The target is an ACT domain-containing protein from Clostridia.

Target sequence: MAIRQLSVFVENKKGSLHEITDVLAKAGLDLRSMCVADTQNFGIVRIITNDPDKAAKILTDEGHAANIREVAAFAVPDVPGGLAKALNLLETNGENIEYMYALVTSAEGKAYTVMRTDDTARTEALLAANGIEILVDANL

Starting minibinder sequence: EFFDVSVKRISPNEYLLIIRYRDDDGNPKPIVLIIKSDEGISKETIYEVLKQLDEIFSKDEIEEMLEFLKR

In silico complex, binder last:
């Protein structure tokens, strides 16, 4: 099953980021990774956590607009060119990468990447067919 | 789910896009965006901004917001 990312709308990243992390920490949630995406008009905080449903409910109860989206998650060798080979495979096969980011913690010798595309299942199937390890909740 | 979408000009080149929705407790929670445009605001500009919220709202909800603004 694809990894489930929590996306949270923010009007002002500086005050909002502390507020979001504080709320989740007080609820005992483990934040595996967090990425802040800034658009011209607003920001989105992308969170990988051990319990995305609980996190989403807590944030929406606090008045934040938030939702859960599936993302592709995979591991590459943590060496020069390791990620580049995966990206070349995806581009050569016509995958549209909307965004990607690295997870903060990874198994030794591996680099863990989260990626959103038009079709998560297609992206993961392509990566797996080419010998790339797909991550599931147990890996995180 | 949203229940109201509006656009308000606040200066010669600035517009507020306001999306109102209710949380699970029924409380209204506005999302407020500022759109800067020197030439007025078009439906295409609003669509491009709303598309950036596809991580928050569904594609169907975004289309409904655009229909709401046609009035």
């Amino acid at each position: 099953m694809a990894i489930r990312q929590l996306s949270v709308f923010v009007e002002n990243k500086k005050g909002s980021l502390h507020e979001i992390t504080d709320v989740l920490a007080k609820a005992g949630l483990d934040l595996r990774s967090m990425c802040v995406a800034d658009t011209q008009n607003f920001g989105i905080v992308r969170i990988i956590t051990n319990d995305p449903d609980k996190a989403a409910k807590i944030l929406t109860d606090e008045g934040h607009a938030a939702n859960i989206r599936e993302v592709a998650a995979f591991a590459v060798p943590d060496v020069p060119g390791g990620l580049a080979k995966a990206l070349n495979l995806l581009e050569t096969n016509g995958e549209n990468i909307e965004y990607m980011y690295a997870l903060v913690t990874s198994a030794e010798g591996k680099a863990y990447t989260v990626m959103r595309t038009d079709d998560t299942a297609r992206t993961e199937a392509l990566l797996a067919a080419n010998g790339i390890e797909i991550l599931v909740d147990a890996n995180l | 789910e949203f229940f109201d979408v509006s656009v308000k000009r606040i200066s010669p080149n600035e517009y507020l896009l306001i999306i109102r929705y209710r949380d699970d407790d029924g409380n209204p929670k506005p999302i407020v965006l500022i759109i800067k445009s020197d030439e007025g605001i078009s439906k295409e500009t609003i669509y491009e901004v709303l598309k950036q919220l596809d991580e928050i709202f569904s594609k169907d909800e975004i289309e409904e917001m655009l229909e709401f603004l046609k009035r």

All structures and binding outcomes described here come from prediction, and none has been measured.

## Design 1

For the I31L+I56N variant, we'd expect weaker binding than for the starting design, which remains the current lead. Binder I31, on strand 3, rests against target F9 and A65, while binder I56, on helix 1, contacts these plus target S7 and V8. The variant cannot be placed reliably on the target. A polar asparagine may suit this largely nonpolar patch poorly, although the leucine could also contribute.

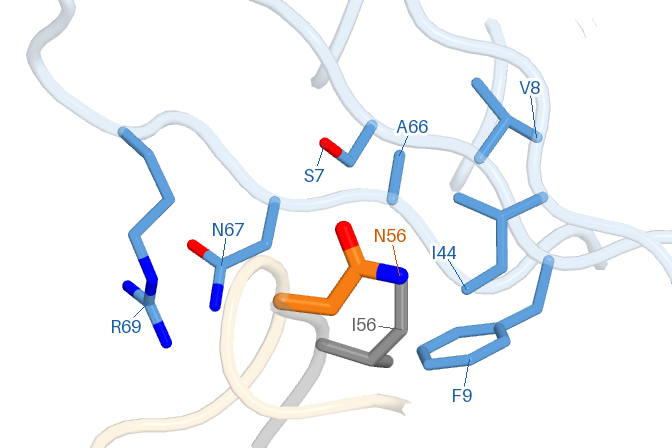
I56N near target S7, V8, F9 and N67, with the old side chain in gray, the new one in orange and target residues in blue. These views use one predicted model apiece and draw its polar contacts as dashes; the text counts only contacts that most of the models share.

## Design 2

Variant I31Y+E55H is predicted to lower affinity and is dropped. Binder E55, on helix 1, forms a salt bridge with target R46 and a hydrogen bond with target S7. Histidine removes the negative charge, and tyrosine may crowd target F9, but the variant's binding mode is too uncertain to confirm either explanation.

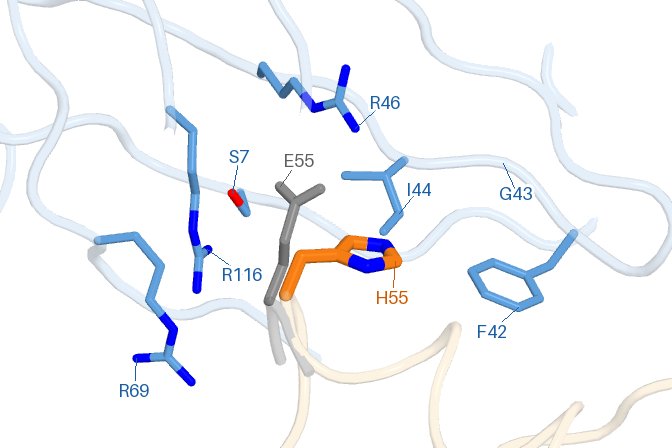
E55H overlaid on the earlier pose, with target S7, I44, R46 and R116.

## Design 3

L33I+I34P strengthens predicted binding and becomes the current lead. On binder strand 3, I33 keeps leucine's contacts with target F9 and F42 and adds target N41. Binder I34 only grazed N41, whereas P34 makes a backbone hydrogen bond to it. Proline's restricted backbone may help seat the strand against this target loop, though neither mutation is tested alone.

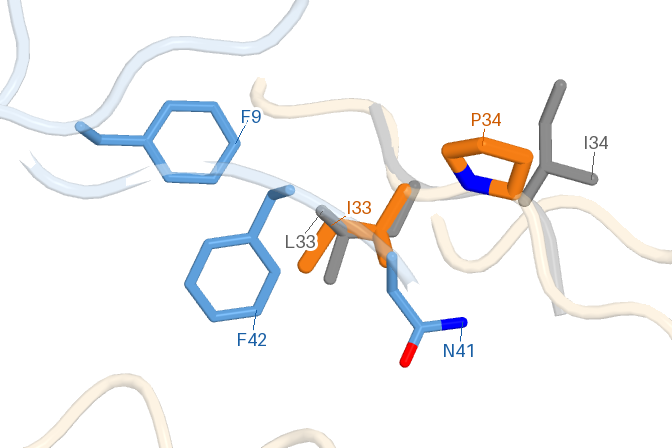
L33I+I34P beside target F9, N41 and F42.

## Design 4

For I33L+I56Q, we'd expect much weaker binding than for the current lead, and no dependable complex emerges. Binder position 33 reverts to leucine, which earlier lacked the contact with target N41. Glutamine replaces the hydrophobic binder I56 that lay against target V8 and F9, so the cost of burying a polar group plausibly adds to the loss.

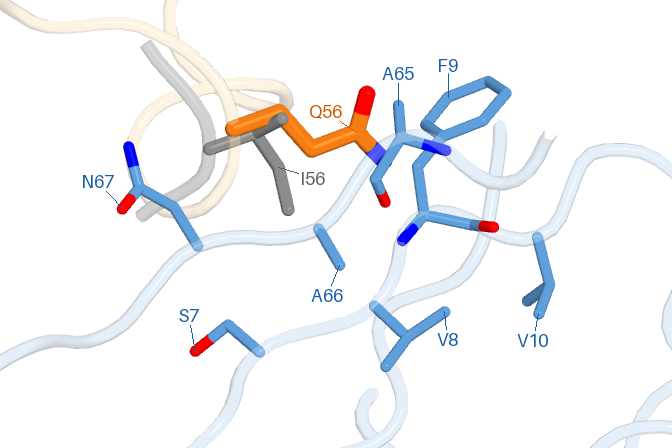
I56Q overlaid on the earlier pose, with target S7, V8, F9 and A65.

## Design 5

Variant V32N+L53F is modelled as affinity-lowering and is set aside. Binder V32 only brushes target F9 and E11, but binder L53, on helix 1, sits against the rings of target F9 and F42. Phenylalanine may be too bulky there, and asparagine favors strands less than valine does. The new contacts cannot be assigned with confidence.

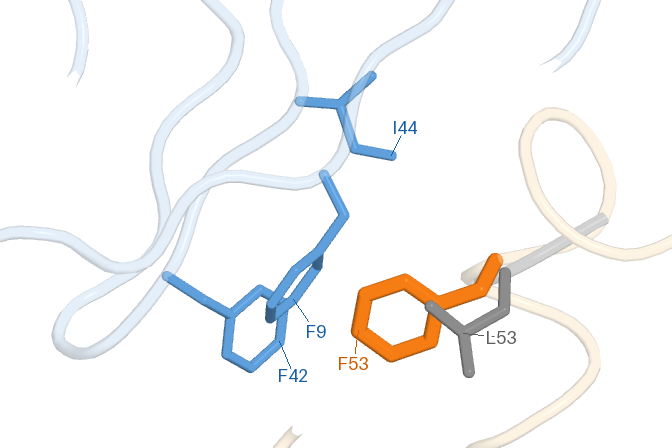
L53F beside target F9, F42 and I44.

## Design 6

K29T+I33V weakens computed binding and is not kept. On binder strand 3, T29 scarcely reaches target G63, which lysine lay against. Binder V33 retains target F9 and F42 but loses N41, and the hydrogen bond from binder P34 to N41 also disappears. The shorter side chains appear to loosen the strand at two points.

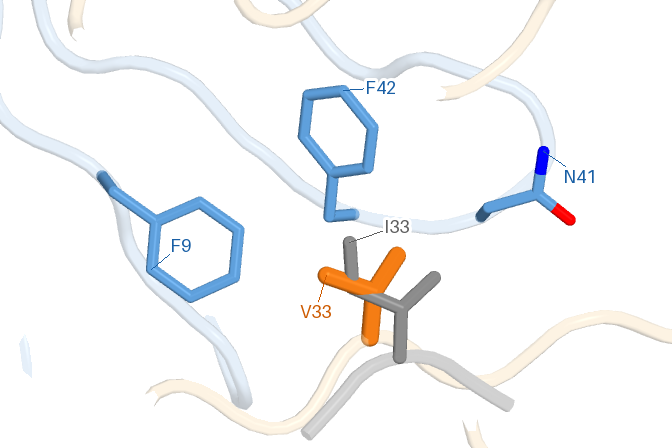
I33V beside target F9, N41 and F42.

## Design 7

Binding of Q52I+I56S is expected to be far weaker than the current lead's. In the lead, binder Q52 on helix 1 hydrogen-bonds to target T39 and leans on target F42. Isoleucine cannot make that side-chain bond, and serine would fill little of the space binder I56 occupies beside target F9. Either could explain why the variant finds no clear placement.

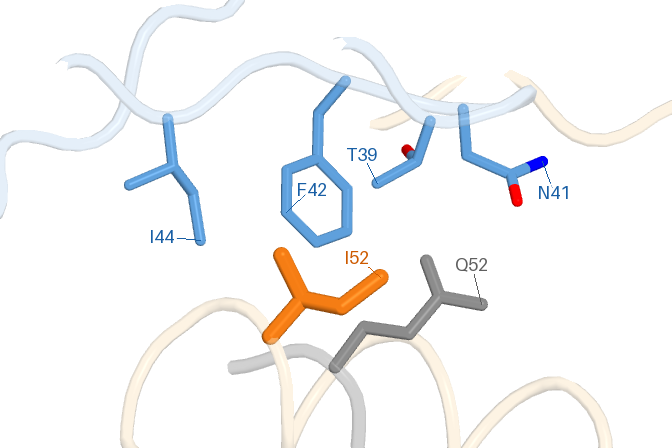
Q52I overlaid on the earlier pose, with target T39, N41 and F42.

## Design 8

Variant L53W+E55Q is predicted to lower affinity sharply, and its interface is unresolved. In the current lead, binder E55 pairs with target R46 and hydrogen-bonds to target Q5, S7 and Y99. Glutamine has similar size but no charge, while tryptophan probably overfills the site of binder L53 against target F9 and F42.

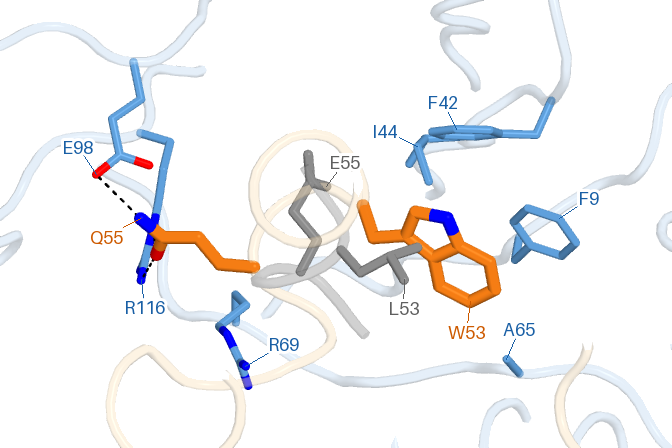
L53W+E55Q with target F9, F42, I44 and R116.

## Design 9

E55D+L69Y leaves predicted binding essentially unchanged, so the current lead stands. Binder D55 loses the hydrogen bond to target Q5 but keeps target S7, I44, R46 and Y99, adding a salt bridge to target R116 and a backbone hydrogen bond to target R69. Binder position 69, on helix 2, makes no lasting contact with either side chain. Aspartate thus appears to be accommodated.

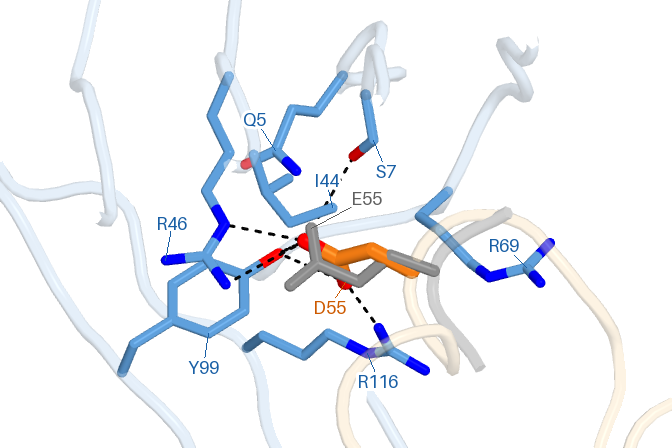
E55D among target S7, R46, R69, Y99 and R116.

## Design 10

For V49Q+E55R, we'd expect binding to fall far below the current lead's. Binder V49, on helix 1, has only glancing contact with target N41 and F42. Arginine at binder position 55 puts a positive charge where glutamate paired with target R46. Repulsion is a likely cause, although there is no trustworthy complex to show it.

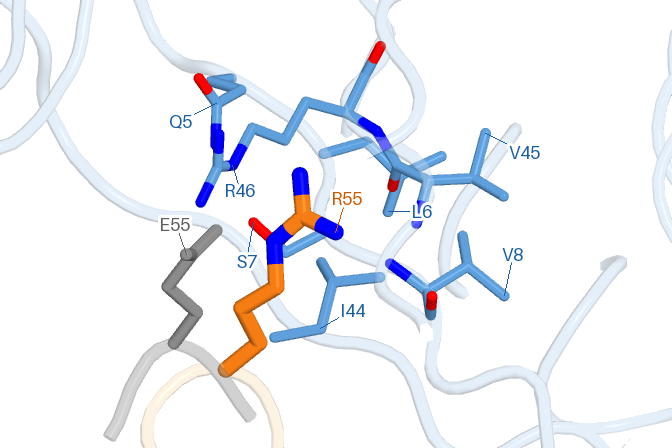
E55R overlaid on the earlier pose, with target Q5, S7, I44 and R46.

## Design 11

Variant I33T+Q52L is computed to be affinity-lowering, with no well-defined binding mode, and is dropped. Threonine is smaller and more polar than binder I33, which meets target F9, N41 and F42. Leucine cannot reproduce the hydrogen bond from binder Q52 to target T39. Each mutation may therefore mismatch the polarity of its site.

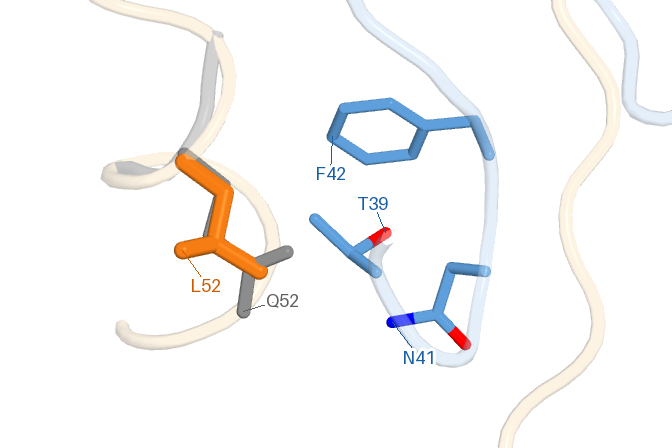
Q52L beside target T39, N41 and F42.

## Design 12

D54S+E55R greatly weakens predicted binding and leaves the binder's placement uncertain. Binder D54, on helix 1, forms a salt bridge with target R116, despite lying near the like charge of target E98. The mutations remove both acids facing target R46 and R116 and add a positive charge, which probably turns attraction into repulsion.

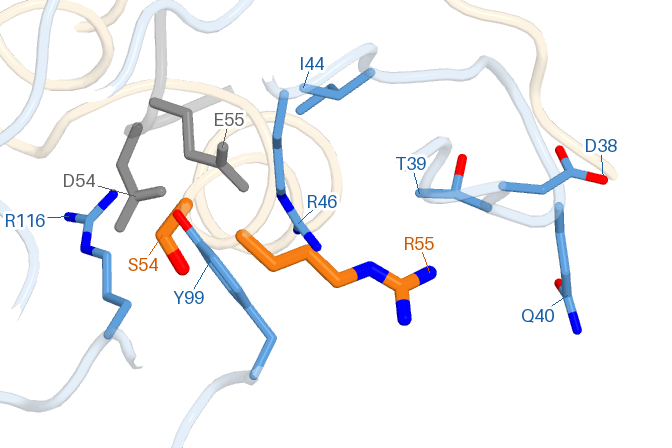
D54S+E55R overlaid on the earlier pose, with target R46, Y99 and R116.

## Design 13

For P30V+E55D, we'd expect stronger binding, and this variant becomes the current lead. Binder D55 again trades target Q5 for a salt bridge to target R116 and a backbone hydrogen bond to target R69. Binder position 30 has no persistent target contact before or after. Since the same aspartate contacts brought no net gain in design 9, they do not explain the result alone. Valine may stabilize strand 3, or L69Y may have offset a benefit earlier.

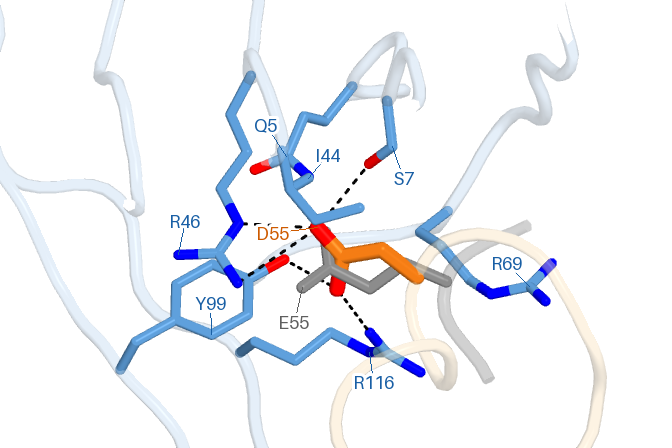
E55D with target Q5, S7, R46, R69, Y99 and R116.

## Design 14

Variant D55Y+K59R is modelled as strongly affinity-lowering and yields no reliable complex. Tyrosine puts a large neutral ring where binder D55 bridged target R46 and R116. Binder K59, on helix 2, pairs with target D118, and arginine preserves its charge, so the tyrosine is the likelier cause.

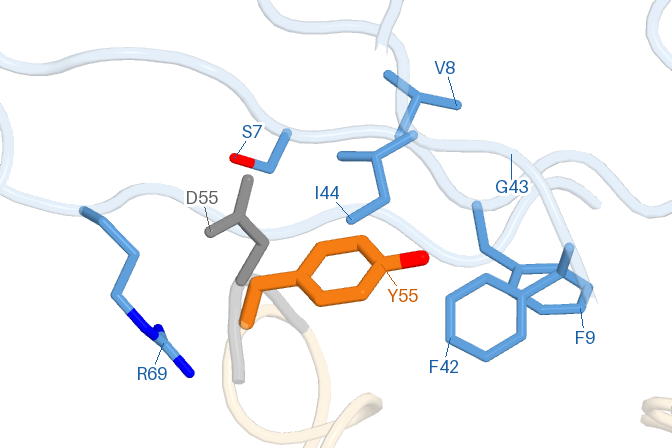
D55Y with target S7, F9, I44 and R69.

## Design 15

I33V+F57N is predicted to weaken binding severely, and its contacts cannot be established. Valine at binder position 33 already accompanied the loss of target N41 contacts in design 6. Binder F57, in a loop, bonds to target R69 through the backbone, which asparagine could also do. Its ring may instead support the binder's own fold.

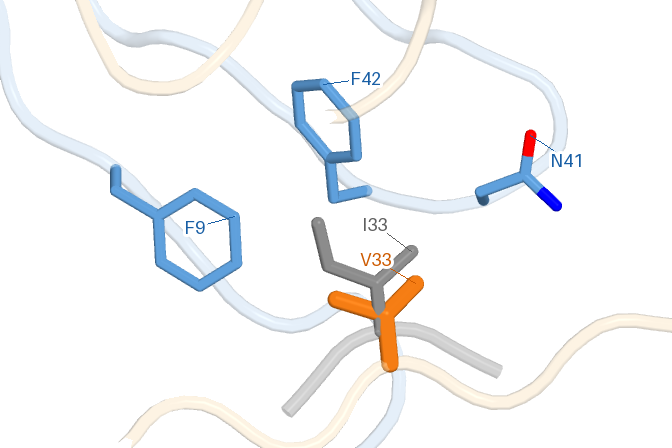
I33V overlaid on the earlier pose, with target F9, N41 and F42.

## Design 16

For I35V+V49A, we'd expect much weaker binding than for the current lead, and no settled binding mode is found. Binder I35, on strand 3, only skims target N41, and binder V49 lightly meets target N41 and F42. Such slight contacts do not account for the loss. Trimming both side chains may disturb packing within the binder.

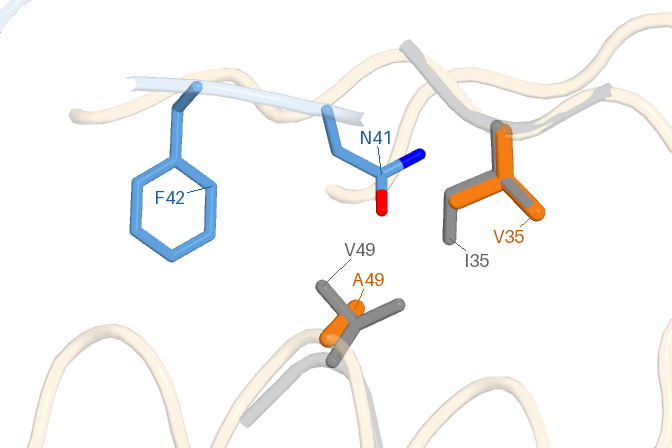
I35V+V49A overlaid on the earlier pose, with target N41 and F42.

## Design 17

Variant K29L+V32R is predicted to enhance affinity and becomes the current lead. Binder L29 gives up lysine's hydrogen bond to the backbone of target T60 and lies against both T60 and G63. Binder R32 forms a salt bridge with target E11, which valine hardly reached. Binder D23 and N27 also gain hydrogen bonds to target T60 and D61, respectively. Charge pairing and a closer fit at the target helix may both contribute.

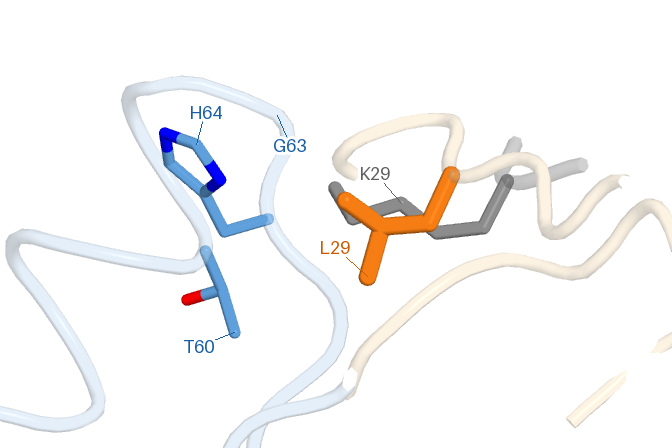
K29L beside target T60, G63 and H64.

## Design 18

I18V+K36E leaves computed binding about the same and is not carried forward. Binder positions 18, on strand 2, and 36, on strand 3, have no sustained target contact in either design. The hydrogen bond from binder Q52 to target T39 is lost, suggesting that it is dispensable here.

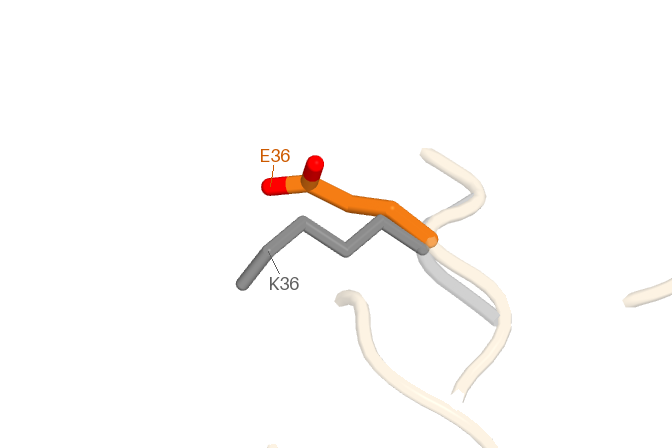
K36E, with no target residue near enough to be drawn.

## Design 19

For Q52I+D55Q, we'd expect far weaker binding than for the current lead. Binder I52 still touches target T39 and F42, without the hydrogen bond. Binder Q55 contacts target I44 and hydrogen-bonds to target R46, but loses the salt bridges and the bonds to target S7, R69 and Y99. Binder I56 also loses target A66. Because the T39 bond seemed dispensable in design 18, the missing carboxylate probably matters most.

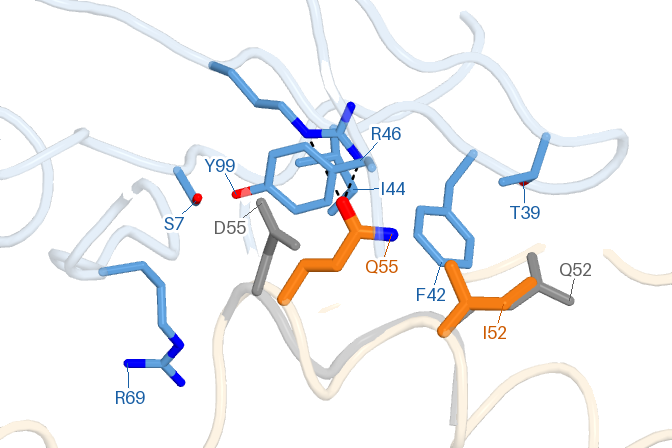
Q52I+D55Q with target S7, T39, F42, I44, R46 and Y99.

## Final design

Design 17 is the best overall, with a confidently modelled interface and predicted binding far stronger than the starting design's. It carries K29L+P30V+V32R+L33I+I34P+E55D.

Final sequence: EFFDVSVKRISPNEYLLIIRYRDDDGNPLVIRIPIKSDEGISKETIYEVLKQLDDIFSKDEIEEMLEFLKR

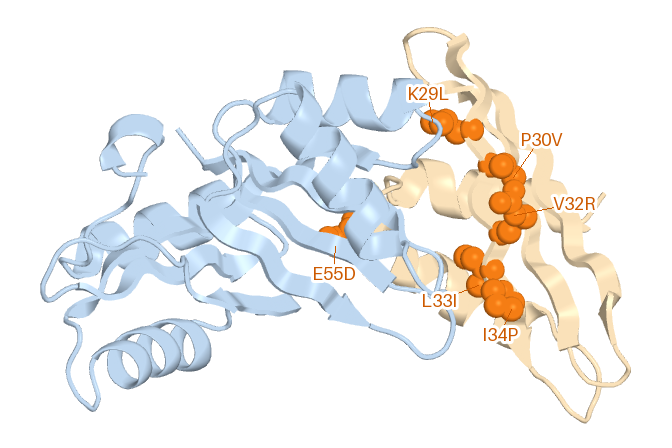
The final complex, with the target in pale blue, the binder in pale orange and side chains that differ from the start as orange spheres.

## What the predictions favor

The predictions favor aliphatic side chains over the target surface around F9, F42 and A65, supplied by binder I31, I33, L53 and I56. Next to this patch they favor an acid at binder position 55. Glutamate and aspartate both pair with target R46, and aspartate joins binder D54 in reaching target R116. Backbone hydrogen bonds tie binder residues 54 to 57 to the target strand bearing N67 and R69, and binder P34 to target N41.

At the edges, the preferred design places binder L29 against target T60 and G63, the positive binder R32 opposite target E11, and polar binder D23 and N27 by target T60 and D61.

All mutations were made in pairs, so individual preferences are inferences. With that limit, the predictions argue against neutral or positive residues at binder position 55, polar ones at 56, aromatic ones at 53, smaller ones at 33, and shortening 35 and 49 together.